# Substitutions in an antibody Fv against a type II secretion system F family protein

The target was a type II secretion system F family protein from Enterobacteriaceae, possibly just one domain of it.

Target sequence: HRFHAMLLRVALIGPLICAINSARYLRTLSILQSSGVPLLDGMNLSTESLNNLEIRQRLANAAENVRQGNSIHLSLEQTAIFPPKLLYMGA

Starting Fv, numbered sequentially along each chain: VH: QVQLQQSGAELVKPGASVKLSCTPSGFSSGKLILQWVKQRPEQGLEWIGRILLILDLAKYDPKFQGKATITADTSSNTAYLQLSSLTSEDTAVYYCASTKIERGKRIGLDYWGQGTTVTVSS VL: DIEMTQSPSSLGVSVGEKVTMSCKSSQNLFDSYYKENYLAWYQQKPGQSPKLLIYWASTRYSGVPDRFTGTGSGTDFTLTISSVKAEDLAVYYCQQDYGLHVTFGAGTKLELK

All structures and outcomes here come from computed predictions, not from measurements.

## Heavy-chain R106H and light-chain L100S

Heavy-chain Arg106 formed a salt bridge with target Asp41, while light-chain Leu100 packed against target Asp41 and Leu45. Replacing both was predicted to weaken binding sharply, leaving no reliable pose. Histidine is shorter and mostly uncharged, and serine offers little nonpolar surface, so either could have been responsible.

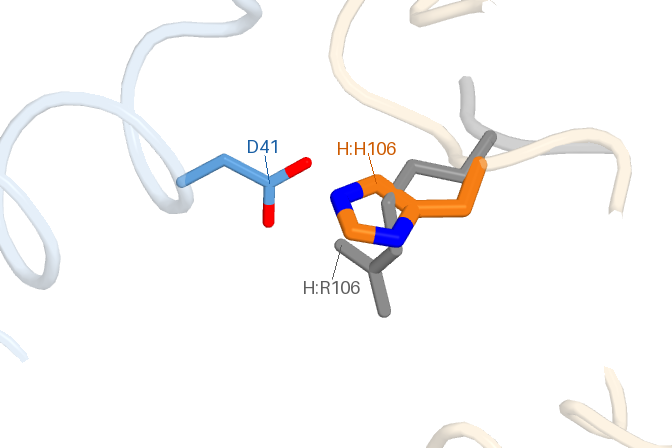
Heavy-chain R106H overlaid on the starting pose near target Asp41, with the old side chain gray, the new one orange and the target blue. Here and below, any dashes link polar atoms that lie close in one sampled model; only those that persist from model to model count as bonds in the text.

## Heavy-chain I54F and light-chain Y33L

Heavy-chain Ile54 touched target Ile31, and light-chain Tyr33 lay against target Leu40, Val66 and Arg67. This variant was predicted to impair binding. Phe54 kept its contact, but Leu33 missed Val66, and neighboring light-chain Tyr34 traded a hydrogen bond to target Asp41 for one to the Leu40 backbone. Leucine may cover this patch less well than a ring.

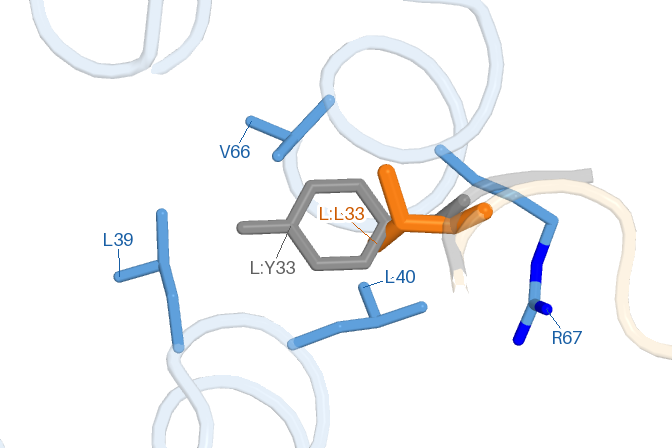
Light-chain Y33L beside target Leu40, Val66 and Arg67.

## Heavy-chain R50N/L57I and light-chain D31E

Heavy-chain Arg50 paired with target Glu48, heavy-chain Leu57 touched target Ser49, and light-chain Asp31 paired with target Arg67. Together, the substitutions were predicted to weaken binding greatly. No dependable pose emerged, possibly because neutral asparagine cannot replace arginine's salt bridge.

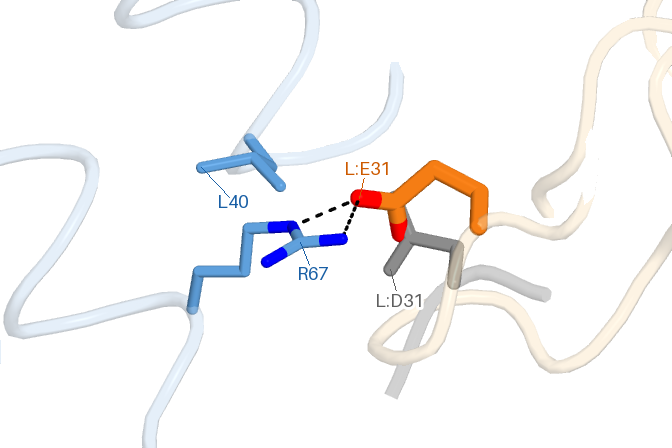
Light-chain D31E near target Leu40 and Arg67.

## Light-chain D31E

Alone, D31E lengthened the acid facing target Arg67. Predicted binding was essentially unchanged, and the starting design remained the reference. Glu31 kept the salt bridge and packed against the arginine, which points to the heavy-chain substitutions as the previous variant's main problem.

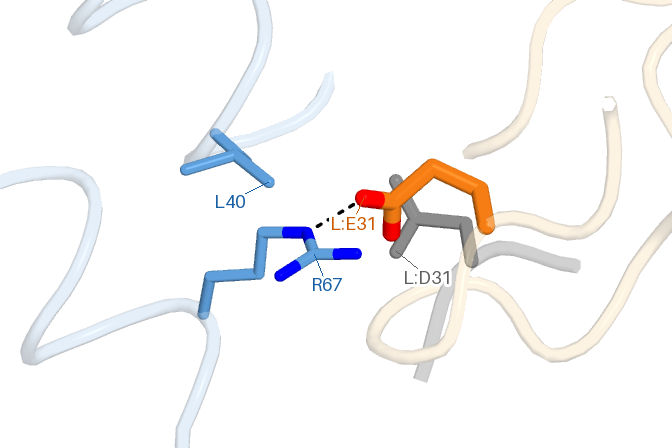
Light-chain D31E with target Leu40 and Arg67.

## Heavy-chain L32T/L55V and light-chain Y34R

Heavy-chain Leu32 had no steady contact, whereas heavy-chain Leu55 touched target Thr28, Ile31 and Leu32. Light-chain Tyr34 packed against target Pro38, Leu40 and Asp41, hydrogen-bonding to Asp41's side chain and backbone. The variant was predicted to impair binding severely and had no credible pose. Arginine might pair with an aspartate, but probably could not reproduce the ring's fit; shortening Leu55 may also have mattered.

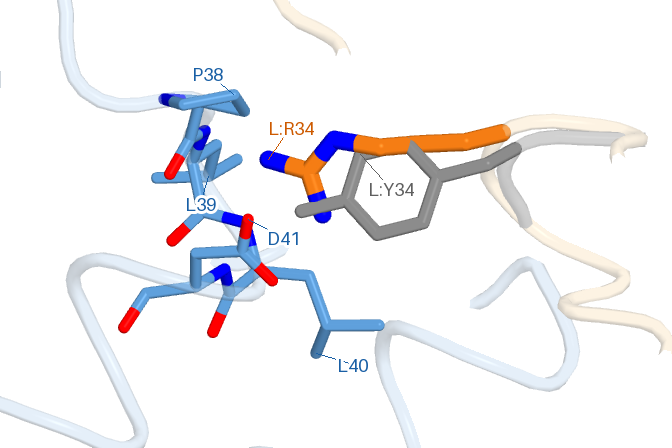
Light-chain Y34R overlaid on the starting pose near target Pro38, Leu40 and Asp41.

## Heavy-chain K31T and light-chain G99S

Neither heavy-chain Lys31 nor light-chain Gly99 touched the target consistently. The pair was predicted to strengthen binding and became the reference. Thr31 hydrogen-bonded to target Ser35 and packed against Val37, while Ser99 made no lasting contact. Threonine's hydroxyl and methyl plausibly suit this mixed surface, though its effect was not isolated.

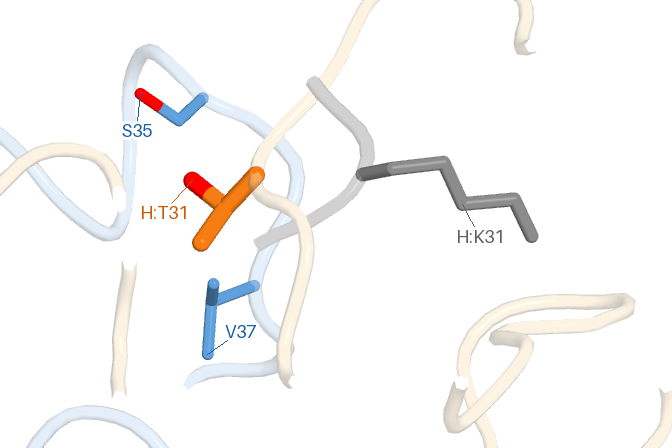
Heavy-chain K31T near target Ser35 and Val37, with the old binder overlaid on the new pose.

## Heavy-chain R50E and light-chain Y33S/Y98I

Heavy-chain Arg50 bridged to target Glu48, light-chain Tyr33 covered target Leu40, Val66 and Arg67, and light-chain Tyr98 grazed that arginine. Changing all three was predicted to weaken binding drastically, with no trustworthy pose. Placing an acid opposite Glu48 probably added repulsion to the loss of aromatic packing.

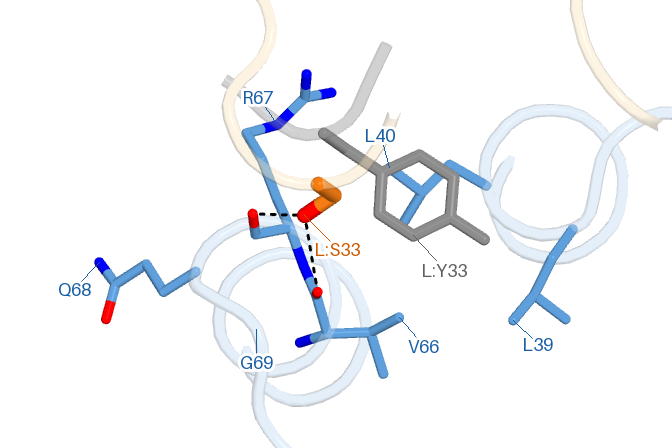
Light-chain Y33S near target Leu40, Val66 and Arg67.

## Heavy-chain L57V/I101V

In the reference, heavy-chain Leu57 rested on target Glu48 and Ser49, and heavy-chain Ile101 on target Pro38. Trimming both was predicted to impair binding. The valines kept the same partners, so the contacts do not explain the decline, although smaller side chains may pack less snugly.

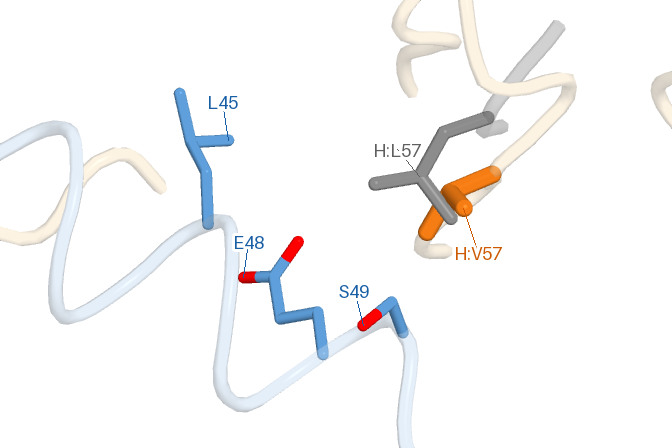
Heavy-chain L57V beside target Leu45, Glu48 and Ser49.

## Heavy-chain I101Y and light-chain S32D

Heavy-chain Ile101 touched target Pro38, and light-chain Ser32 hydrogen-bonded to the backbone of target Arg67. This variant left predicted binding about the same and was not kept. Tyr101 retained Pro38 and added packing and a hydrogen bond to target Asp41. However, Asp32 lost the backbone bond, and heavy-chain Arg106 and light-chain Tyr34 stopped packing against Asp41. Gains and losses may have canceled.

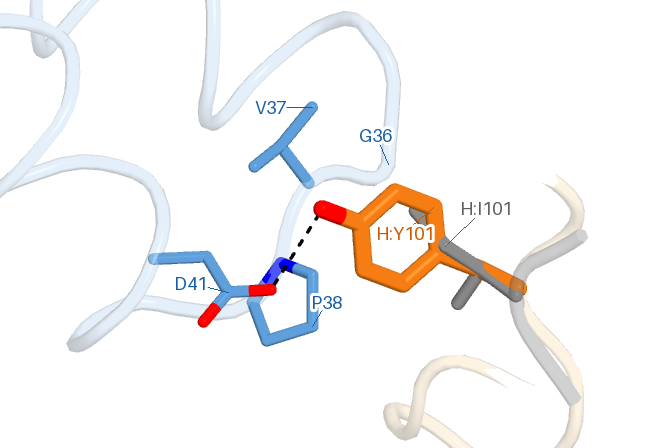
Heavy-chain I101Y near target Pro38 and Asp41.

## Heavy-chain R50S and light-chain Y33H/L100H

These substitutions replaced heavy-chain Arg50 opposite target Glu48, light-chain Tyr33 on the target's Leu40 patch, and light-chain Leu100 against target Asp41 and Leu45. Binding was predicted to weaken dramatically, and no convincing pose remained. Serine removed a positive charge, and the more polar histidines may have suited the nonpolar contacts poorly.

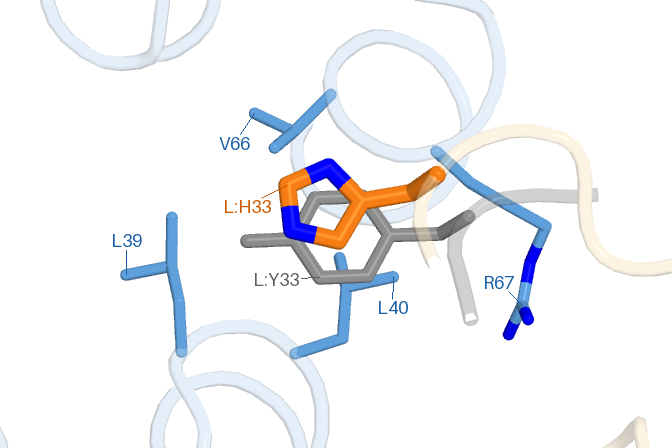
Light-chain Y33H beside target Leu40, Val66 and Arg67.

## Heavy-chain T31K and light-chain S32D/S99G

Here both accepted substitutions were reversed and S32D was added. Heavy-chain Thr31 had engaged target Ser35 and Val37, light-chain Ser32 the target's Arg67 backbone, and light-chain Ser99 nothing steadily. The combination was predicted to impair binding. Lys31 and Asp32 only brushed their partners, and Gly99 made no steady contact, suggesting that the lost hydrogen bonds mattered.

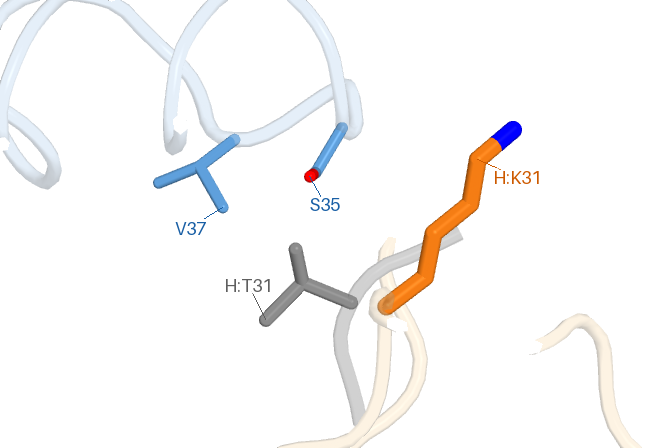
Heavy-chain T31K near target Ser35 and Val37.

## Heavy-chain L57N and light-chain Y98E/L100S

Heavy-chain Leu57 packed against target Glu48 and Ser49, light-chain Tyr98 skimmed target Arg67, and light-chain Leu100 met target Asp41 and Leu45. Making all three more polar was predicted to weaken binding steeply. The pose was uncertain, and any attraction between Glu98 and Arg67 apparently could not offset the lost nonpolar surface.

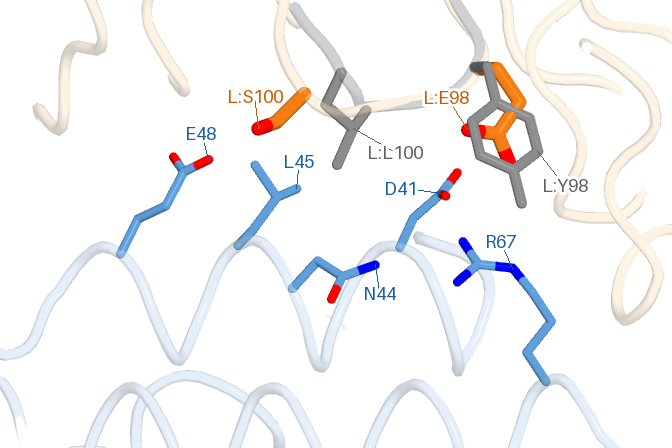
Light-chain Y98E/L100S overlaid on the reference pose near target Asp41, Leu45 and Arg67.

## Heavy-chain G30S/E102N/G104M

Heavy-chain Gly30 and Gly104 lightly touched target Ser35 and Pro38, respectively, while heavy-chain Glu102 had no steady partner. The trio was predicted to improve binding and became the reference. Asn102 packed against target Gly36, Met104 only grazed Pro38, and Ser30 had no stable contact. Elsewhere, heavy-chain Lys59 gained a salt bridge to target Glu48 and heavy-chain Ile101 reached target Val37, although heavy-chain Thr31 lost its bond to the Ser35 side chain. The loops may have settled differently, but no single substitution can take the credit.

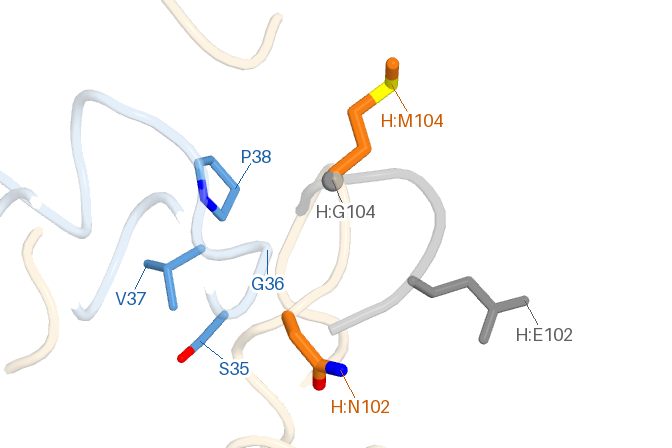
Heavy-chain E102N/G104M near target Gly36 and Pro38, with the old binder overlaid on the new pose.

## Light-chain Y38F

Light-chain Tyr38 made no persistent contact with the target. Removing its hydroxyl was predicted to strengthen binding, and this variant became the reference. Phe38 made none either, so the contacts leave the gain unexplained; an effect on loop packing is possible.

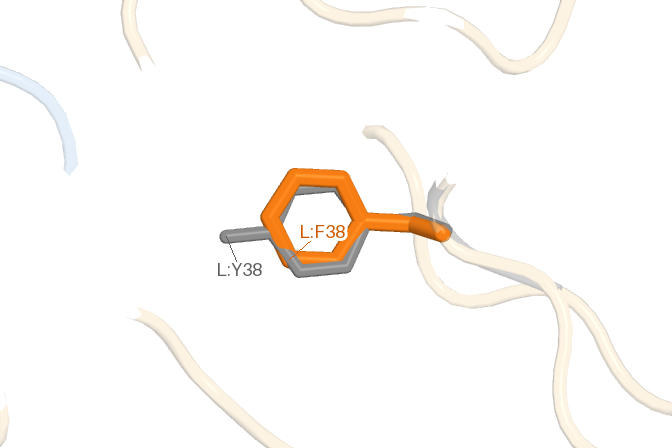
Light-chain Y38F, with no target residue close enough to draw.

## Light-chain S32A/L100G

Light-chain Ser32 bonded to the target's Arg67 backbone, and light-chain Leu100 packed against target Asp41 and Leu45. Shrinking both was predicted to impair binding. Ala32 could not form that bond, Gly100 lost the packing, and heavy-chain Thr31 lost a hydrogen bond to the target's Ser35 backbone. Any of these could have contributed.

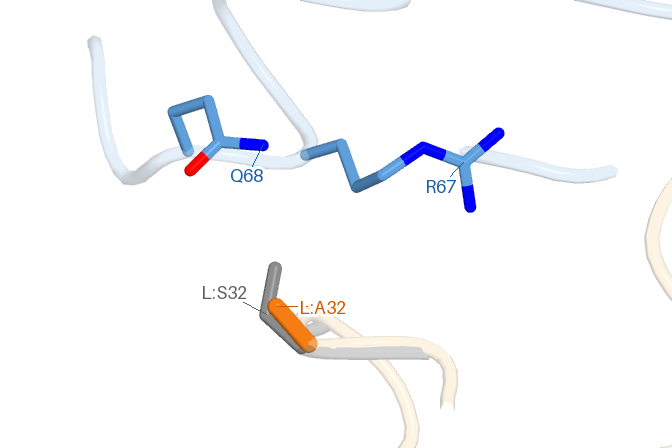
Light-chain S32A near target Arg67 and Gln68.

## Heavy-chain T31S and light-chain S32Y

Heavy-chain Thr31 and light-chain Ser32 hydrogen-bonded to the backbones of target Ser35 and Arg67, respectively. Their replacement was predicted to weaken binding substantially. Ser31 preserved its bond, but Tyr32 only brushed Arg67, and heavy-chain Lys59 lost its salt bridge to target Glu48. Tyrosine was perhaps too long to place its hydroxyl where serine's had been.

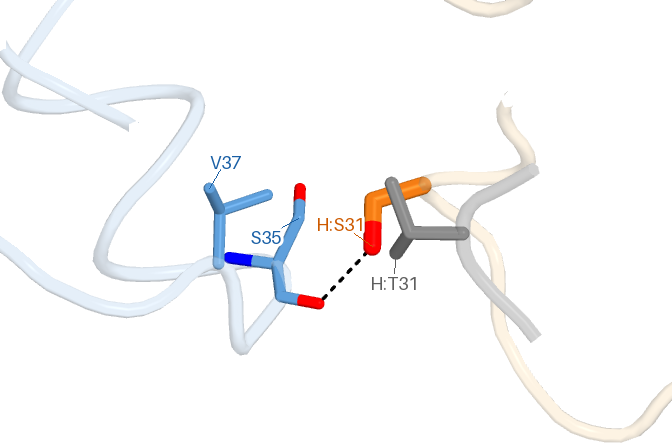
Heavy-chain T31S beside target Ser35 and Val37.

## Light-chain Y98F/L100P

Light-chain Tyr98 now packed against target Arg67, and light-chain Leu100 against target Asp41 and Leu45. This pair was predicted to impair binding greatly. Phe98 made only glancing contact and Pro100 no steady contact. Proline may have reshaped the loop as well as removing leucine's packing.

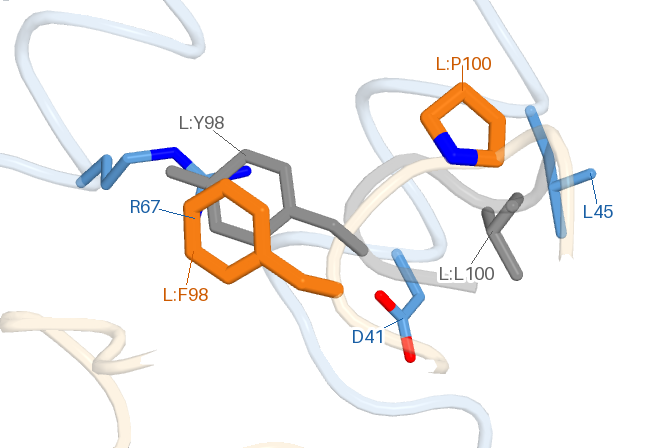
Light-chain Y98F/L100P near target Asp41, Leu45 and Arg67.

## What the predictions favor

The best design carried heavy-chain G30S/K31T/E102N/G104M and light-chain Y38F/G99S. It was predicted to bind much more strongly than the starting design, with a confidently modeled interface.

Final sequences: VH: QVQLQQSGAELVKPGASVKLSCTPSGFSSSTLILQWVKQRPEQGLEWIGRILLILDLAKYDPKFQGKATITADTSSNTAYLQLSSLTSEDTAVYYCASTKINRMKRIGLDYWGQGTTVTVSS VL: DIEMTQSPSSLGVSVGEKVTMSCKSSQNLFDSYYKENFLAWYQQKPGQSPKLLIYWASTRYSGVPDRFTGTGSGTDFTLTISSVKAEDLAVYYCQQDYSLHVTFGAGTKLELK

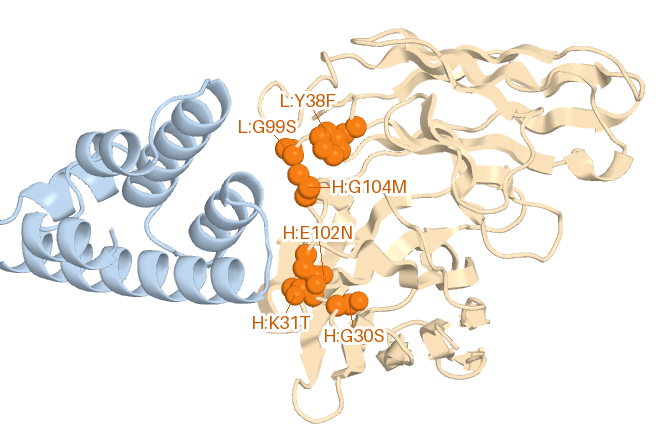
The final complex, with the target pale blue, the binder pale orange and substituted side chains as orange spheres.

Most substitutions came in groups, so individual preferences remain inferences. The predictions favor complementary charges: heavy-chain Arg50 and Lys59 opposite target Glu48, heavy-chain Arg106 opposite target Asp41, and either acid at light-chain position 31 opposite target Arg67.

They also favor tyrosines at light-chain positions 33, 34 and 98, covering target Pro38, Leu40, Asp41, Val66 and Arg67. Leucines suited heavy-chain positions 55 and 57 and light-chain position 100, against the target's helices. Small hydroxyl side chains at heavy-chain position 31 and light-chain position 32 reached the target's backbone, while heavy-chain Ile101 and Asn102 fitted the target loop at Val37 and Gly36. Phenylalanine was preferred at light-chain position 38, despite having no steady contact.

The predictions argue against removing the interface arginines, replacing the contacting tyrosines, or making those leucines smaller or polar, especially several at once.